Researcher: The target is the sulfurtransferase TusA from Pseudomonadota: MYCPEPVMLLHNKIRDIAEGDLLRVIATDPSTERDIPKFCLYLGHELLETGQDGDRYVYLIKKKAET

The starting nanobody, numbered sequentially like the target, is: QVQLVESGGGLVQAGDSLRLSCAASGRPISGDTIGWFRQALGKEREFVAVILRSGSSTYYTDSVKGRFTISRDNAKNTVYLQMNSLKPEDTAVYYCARIPEIDLSSRSLDDDGYYWGQGTQVTVSS

Backbone model:
Amino acid sequence: MYCPEPVMLLHNKIRDIAEGDLLRVIATDPSTERDIPKFCLYLGHELLETGQDGDRYVYLIKKKAET
Amino acid sequence: QVQLVESGGGLVQAGDSLRLSCAASGRPISGDTIGWFRQALGKEREFVAVILRSGSSTYYTDSVKGRFTISRDNAKNTVYLQMNSLKPEDTAVYYCARIPEIDLSSRSLDDDGYYWGQGTQVTVSS
Repeated sequence: MYCPEPVMLLHNKIRDIAEGDLLRVIATDPSTERDIPKFCLYLGHELLETGQDGDRYVYLIKKKAET
Repeated sequence: QVQLVESGGGLVQAGDSLRLSCAASGRPISGDTIGWFRQALGKEREFVAVILRSGSSTYYTDSVKGRFTISRDNAKNTVYLQMNSLKPEDTAVYYCARIPEIDLSSRSLDDDGYYWGQGTQVTVSS
């Protein structure tokens, strides 16, 4: 699993939510535009939104049922 | 700390409309992402709709697209779910919830977690 520091924090938080639940993610690092979609693809989570809110990158993830 | 209370459920006939309300107390929810979920008897809870804090971004599960509209009124600290063209398959307990958020740039978690209301029953008869 690719685990740069921002993605490691995301991985830890997703463990705390139930399958099918949503998590909103905010970042300032533009590399997350590459890394978060990769994370979702590799782990089977659904990426519902990517976008920007001011100078921050925003993501909405739905946790998949696969373990 | 926020508390969420759903209201507006009831028994209606297929084709009818209902508007659910999710009223928040304790603090403003204008900065929160709020979602509606539902759970039919004997089924797992499922996502229905979500509205981001910008208010311009909404997402819906496929079975409700075109029929349901999520909206927010920050002055009333309330999120709504307008449900049109209701079907018996929409019968469920509807919950609103605050969607948790993580800020990767600060390394600090906004660890409020999910806040769930107690739910409001919607029953659609044929």

Modeller: All structures and binding outcomes here are computed predictions, not measurements.

Researcher: Would Ile102Phe+Leu104Phe in CDR3 hurt binding?

Modeller: Yes, it's predicted to hurt. Both rings reach the target's helical Leu10, and the backbone hydrogen bonds to its strand survive. But binder residue 102 leaves target Leu23 and Val25, suggesting that a ring fits less snugly between helix and strand.

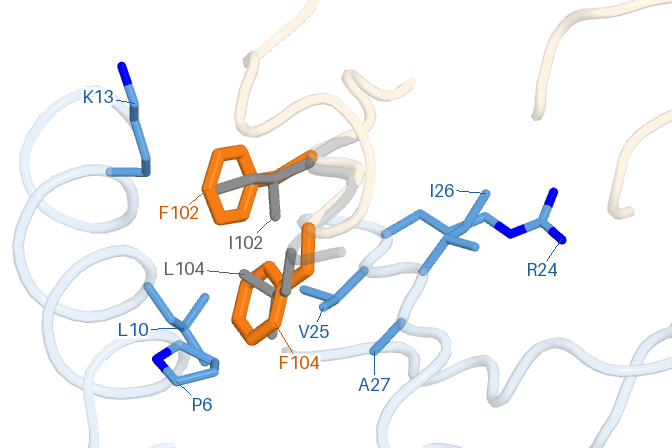
Ile102Phe+Leu104Phe near target Pro6, Leu10, Lys13 and Val25, with old side chains gray, new ones orange and target residues blue. The close-ups each come from a single predicted structure, whose polar contacts are dashed; the text follows the consensus of the predictions, so the two can differ.

Researcher: Any binding penalty from Ser57Ala in CDR2?

Modeller: None predicted, and no bonus either. Serine only grazes target Glu49 and alanine makes no stable contact, so little seems to be at stake.

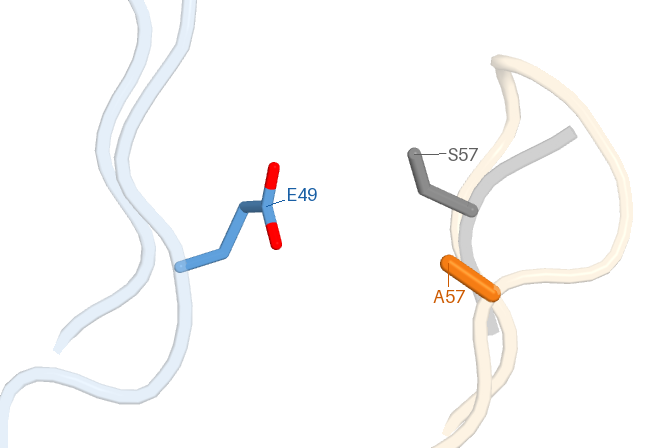
Ser57Ala beside target Glu49.

Researcher: Is Ile102Leu+Leu104Gly better, worse or the same as the running best?

Modeller: Worse, by prediction. Glycine gives up Leu104's contacts with target Pro6, Val25 and Ala27, and its backbone hydrogen bond to Ile26. Leu102 keeps its own backbone bonds, so I suspect the missing side chain at 104.

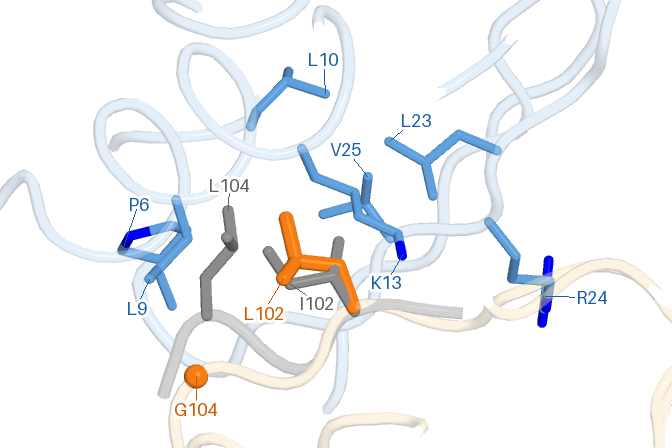
Ile102Leu+Leu104Gly near target Pro6, Leu9, Leu10 and Val25.

Researcher: Is Ile99Phe+Ser105Glu in CDR3 tolerated without loss of affinity?

Modeller: No, predicted affinity falls sharply. Binder Ile99 normally rests against target Leu22 and Leu23, and Ser105 against Thr28. The variant can't be placed reliably on the target, so contacts can't tell us which edit is responsible.

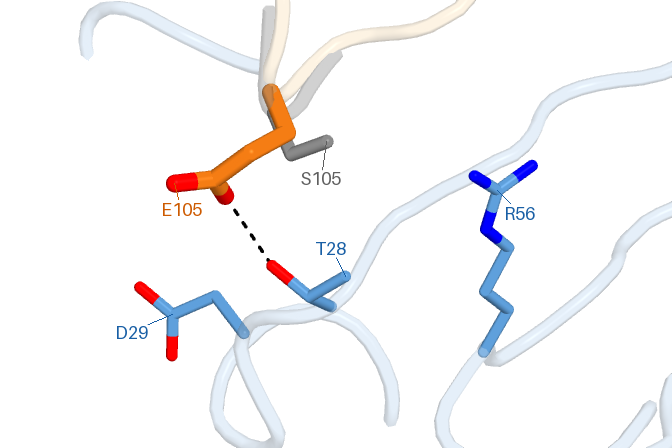
Ser105Glu near target Thr28, Asp29 and Arg56.

Researcher: Imagine the running best with only Asp103Ile+Leu104Thr. How would affinity compare?

Modeller: It's expected to be lower. Ile103 merely brushes target Ile26, which aspartate lay against. Thr104 keeps the backbone bond but loses target Val25, perhaps being too short and polar for this hydrophobic patch.

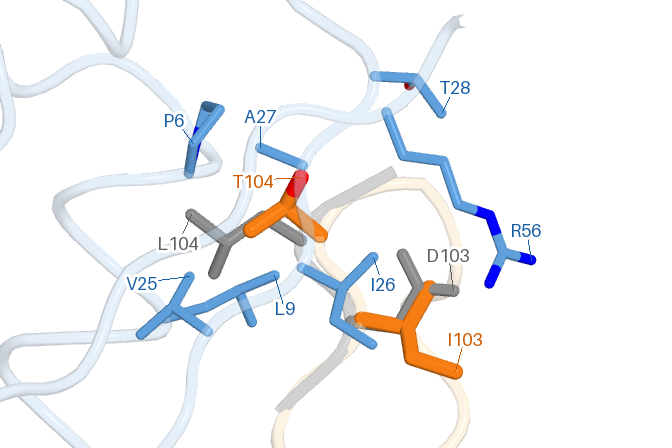
Asp103Ile+Leu104Thr near target Pro6, Val25, Ile26 and Ala27.

Researcher: Would Val50Tyr+Leu52Ile in CDR2 weaken binding?

Modeller: No, likely no real effect. Tyr50 exchanges valine's contact with target Leu22 for Leu60 and a hydrogen bond to Glu49, while Ile52 settles against target Arg24. Binder Tyr59 and Ile99 lose some packing, so gains and losses may cancel.

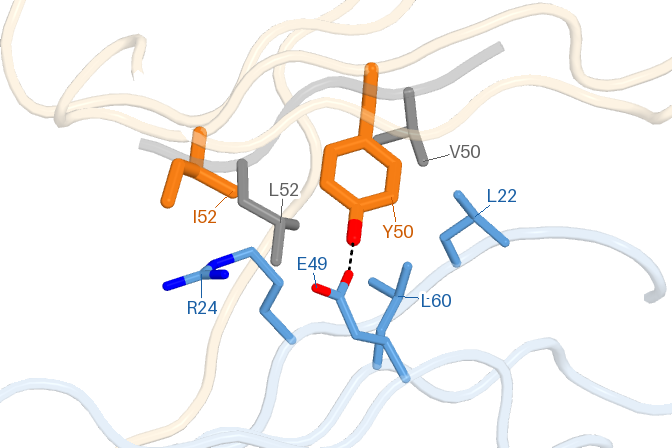
Val50Tyr+Leu52Ile near target Leu22, Arg24, Glu49 and Leu60.

Researcher: Any penalty from Ile99Val+Glu101Val in CDR3?

Modeller: None; it's a predicted bonus, and this becomes the running best. Val99 still touches target Leu22 and Leu23. Val101 lies against target Arg24 and Ile26 without glutamate's salt bridge to Arg24, and binder Arg107 loses its bridge to Glu5. Valine favors extended backbones, which may suit a loop pairing with a target strand, though neither edit can be credited alone.

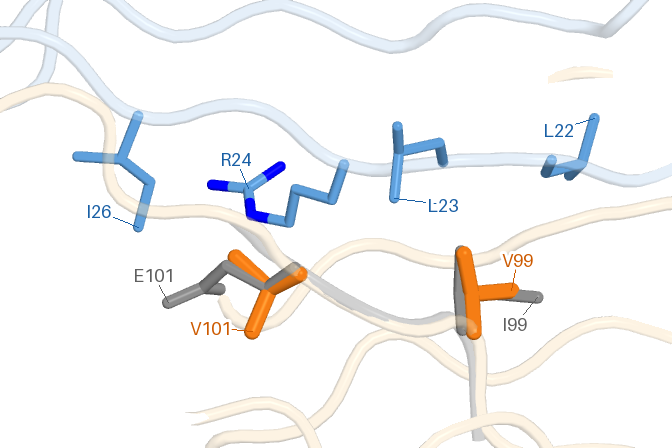
Ile99Val+Glu101Val against target Leu22, Leu23, Arg24 and Ile26.

Researcher: How does Leu52Ser+Val101Ile compare with the running best?

Modeller: About the same, by prediction. Ser52 drops leucine's contact with target Glu49, while Ile101 meets Arg24 and Ile26 as valine does. Both positions appear to have some latitude.

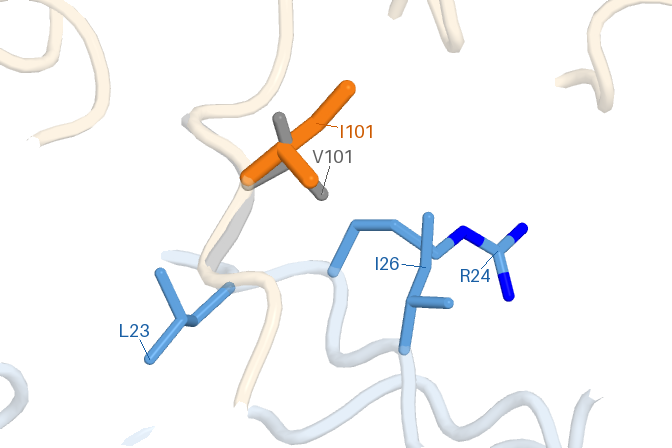
Val101Ile beside target Leu23, Arg24 and Ile26.

Researcher: Is Tyr114Trp in CDR3 tolerated?

Modeller: No, modelled affinity is lost. Tryptophan still touches target Asp21 and Leu22, but lacks tyrosine's hydrogen bond to the Leu22 backbone. That suggests aromatic bulk can't replace a well-placed hydroxyl.

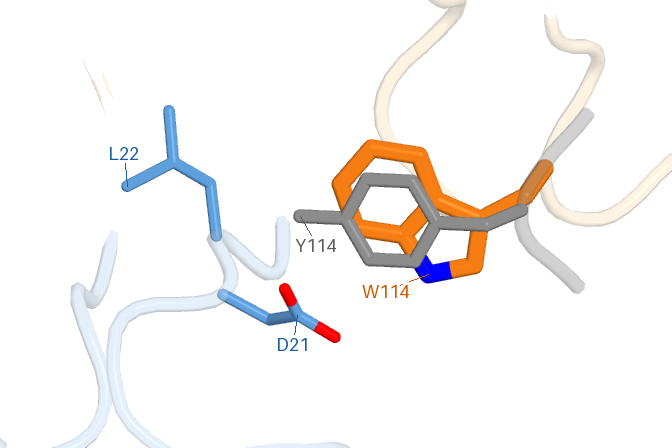
Tyr114Trp beside target Asp21 and Leu22.

Researcher: Suppose only Tyr59Gln changes, in CDR2. What happens to affinity?

Modeller: It's predicted to stay comparable. Like tyrosine, glutamine hydrogen-bonds to target Glu49 and the Leu48 backbone. Here the polar contacts seem to matter more than the ring.

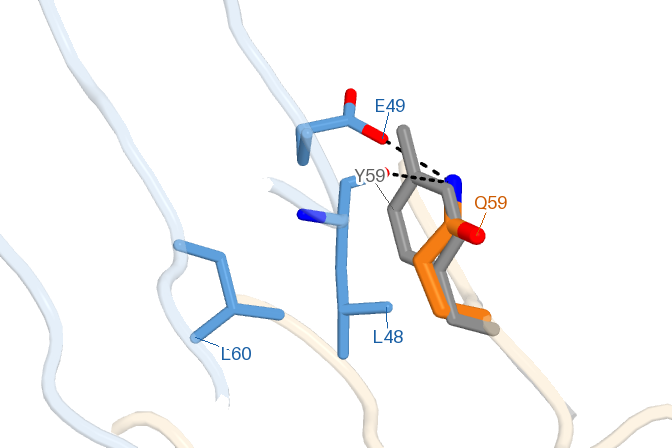
Tyr59Gln near target Leu48, Glu49 and Leu60.

Researcher: Would Val99Ile+Asp103Glu hurt binding?

Modeller: Yes, it's expected to. Binder residue 99 still meets target Leu22 and Leu23, and 103 still meets Ile26, so the contacts don't explain the loss.

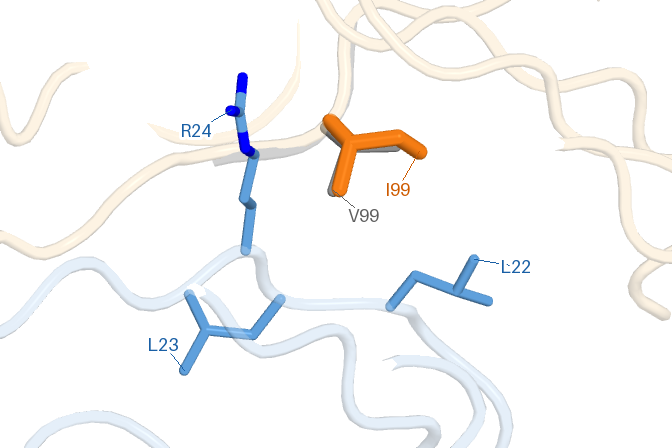
Val99Ile beside target Leu22, Leu23 and Arg24.

Researcher: Any penalty from Arg53Pro in CDR2?

Modeller: Neither penalty nor bonus is predicted. The binder's arginine forms a salt bridge with target Asp53 but sits near the like-charged target Arg24. Proline removes both attraction and repulsion, which may balance.

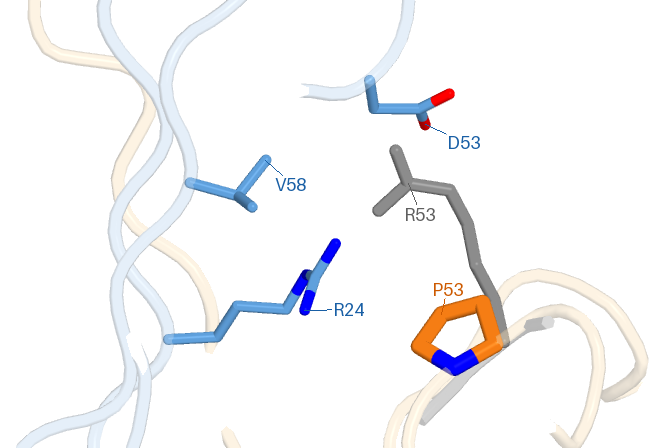
Arg53Pro near target Arg24, Asp53 and Val58.

Researcher: Is Val99Tyr+Asp111His in CDR3 better, worse or the same?

Modeller: Far worse, in the prediction. Tyr99 loses target Leu23, and His111 loses aspartate's faint contact with Lys13. The binder's framework also lets go, Arg45 from target Asp21 and Phe47 from Leu22. Both variants with a ring at 99 fare badly, hinting at limited room, though each carries another edit.

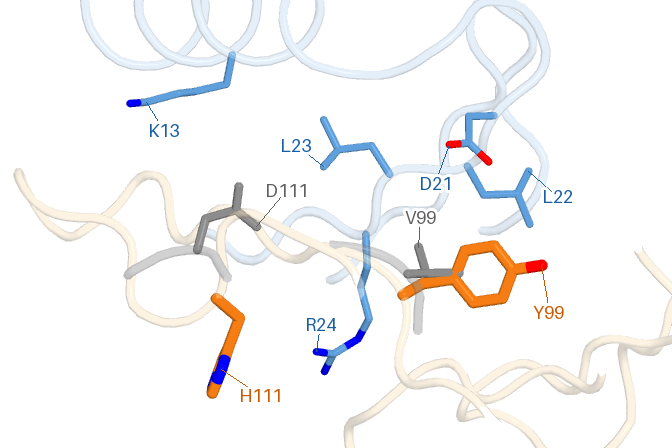
Val99Tyr+Asp111His near target Lys13, Asp21, Leu22 and Leu23.

Researcher: Is Ser57Arg+Ile102Leu tolerated?

Modeller: Yes, and predicted affinity even improves, making this the running best. Arg57 reaches target Glu49 for a salt bridge that serine couldn't make. Leu102 gives up target Leu9 and Val25 but keeps Leu10, Lys13, Leu23 and its backbone bonds, while binder Leu104 picks up Leu9. The new charge pair is a plausible cause, but isn't isolated.

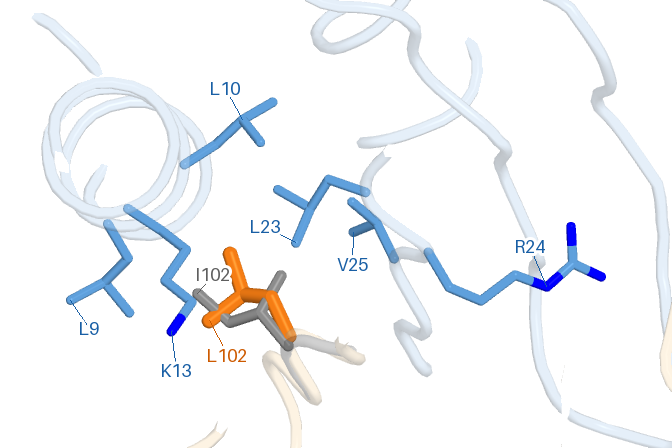
Ile102Leu among target Leu9, Leu10, Lys13, Leu23 and Val25.

Researcher: Imagine adding Gly113Ala+Tyr114Arg in CDR3. How would affinity compare?

Modeller: Lower, by prediction. Neither new residue holds the target steadily. Glycine only skimmed target Lys13, so the likelier cost is losing tyrosine's packing and hydrogen bond at Leu22. Even with target Asp21 nearby, arginine finds no partner.

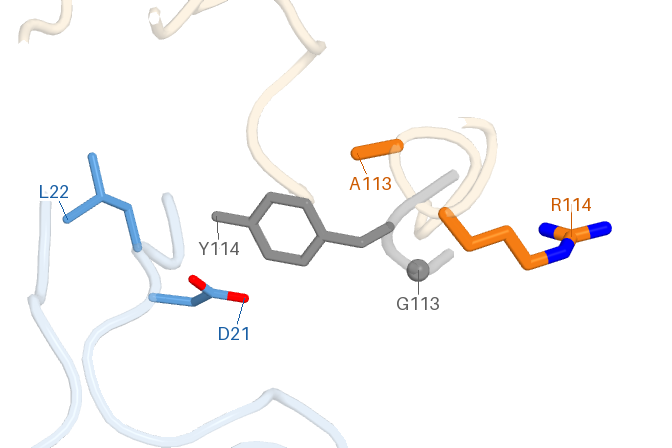
Gly113Ala+Tyr114Arg near target Asp21 and Leu22.

Researcher: Would Thr33Asp in CDR1 hurt binding?

Modeller: No, it should help, actually, and it's carried forward. Threonine hardly reaches target Arg24, whereas aspartate forms a salt bridge with it. This edit comes alone, so the charge pair is a persuasive explanation, giving Arg24 an acidic partner again after Glu101Val.

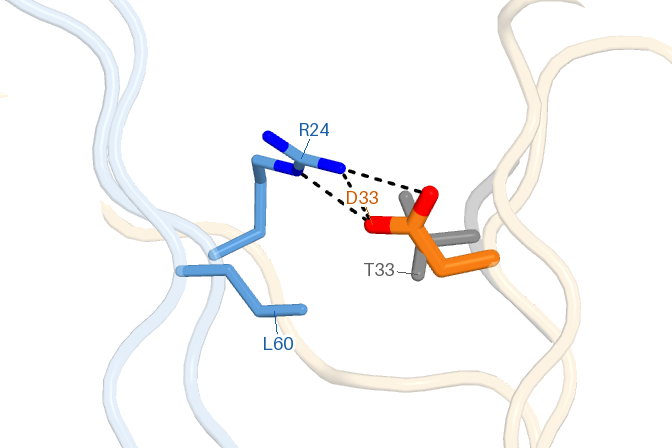
Thr33Asp near target Arg24 and Leu60.

Researcher: Any penalty from Val50Leu+Tyr114Phe?

Modeller: Yes, a large predicted penalty. Leu50 leaves target Leu22, while Phe114, lacking the hydroxyl, loses the hydrogen bond to Leu22's backbone and the contacts with Ile17 and Asp21. The binder shifts, and its Arg57 bridge to target Glu49 breaks. Either edit could contribute.

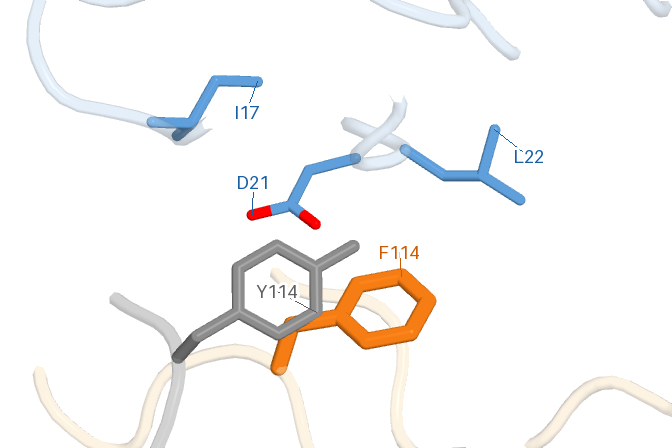
Tyr114Phe near target Ile17, Asp21 and Leu22.

Researcher: Where does Asp33Glu+Asp103Glu stand against the running best?

Modeller: It's predicted to be level. Glu33 preserves the salt bridge to target Arg24, so either acid seems to serve. Glu103 rests more fully on target Ile26 and bridges to target Arg56, without a net gain.

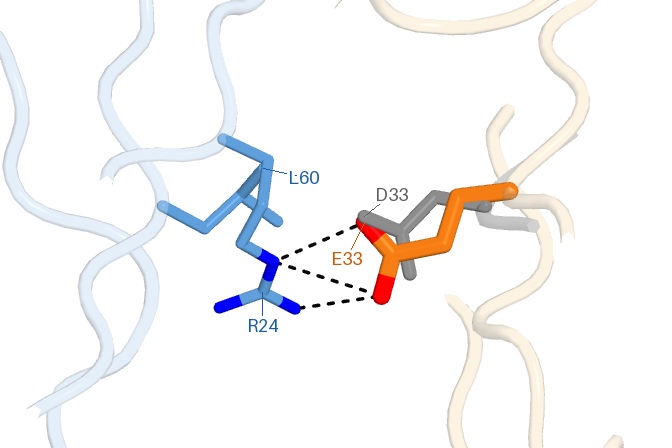
Asp33Glu near target Arg24 and Leu60.

Researcher: Is Asp33Ser+Leu104Ile tolerated?

Modeller: No, computed affinity drops steeply. Ser33 can't form the salt bridge to target Arg24, and Ile104, branching closer to the backbone, loses target Leu9. Both losses may count.

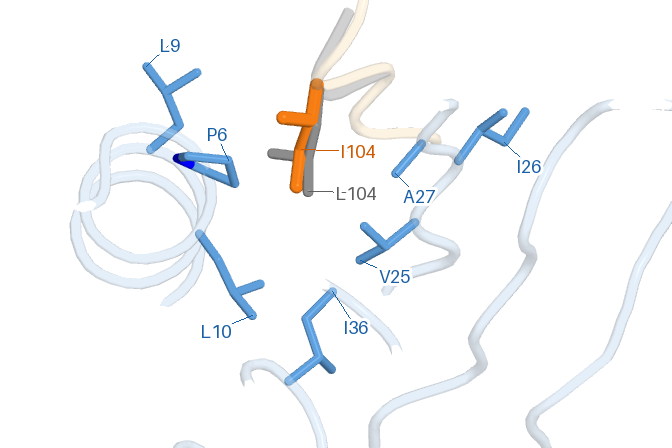
Leu104Ile among target Pro6, Leu9, Val25 and Ala27.

Researcher: Which design comes out best overall?

Modeller: The one carrying Thr33Asp+Ser57Arg+Ile99Val+Glu101Val+Ile102Leu, with a confidently modelled interface and far better predicted binding than the start: QVQLVESGGGLVQAGDSLRLSCAASGRPISGDDIGWFRQALGKEREFVAVILRSGSRTYYTDSVKGRFTISRDNAKNTVYLQMNSLKPEDTAVYYCARVPVLDLSSRSLDDDGYYWGQGTQVTVSS

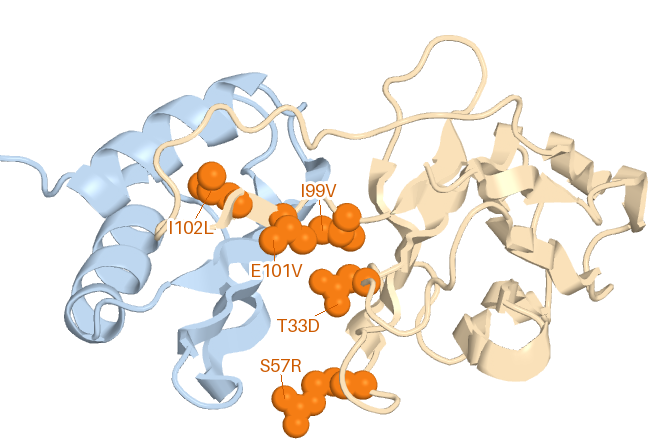
The whole final complex, with the target pale blue, the binder pale orange and side chains that differ from the start as orange spheres.

Researcher: What does this target want from a binder?

Modeller: The predictions favor a CDR3 that pairs with the target's strand, through backbone hydrogen bonds from binder residues 100, 102 and 104 to target Arg24 and Ile26. Its side chains do best when aliphatic: valine at 99, valine or isoleucine at 101, and leucine at 102 and 104, reaching the target's helix. Binder Tyr114 supplies a hydrogen bond to target Leu22, which binder Phe47 and Val50 also cover.

Around that core, they favor an acid at binder 33 for target Arg24, arginine at 57 for Glu49, and a hydrogen-bonding side chain at 59. Positions 52 and 53 look forgiving. They argue against rings at 99 and against replacing Tyr114 or Leu104, although the evidence at 99 and 104 comes entirely from paired edits.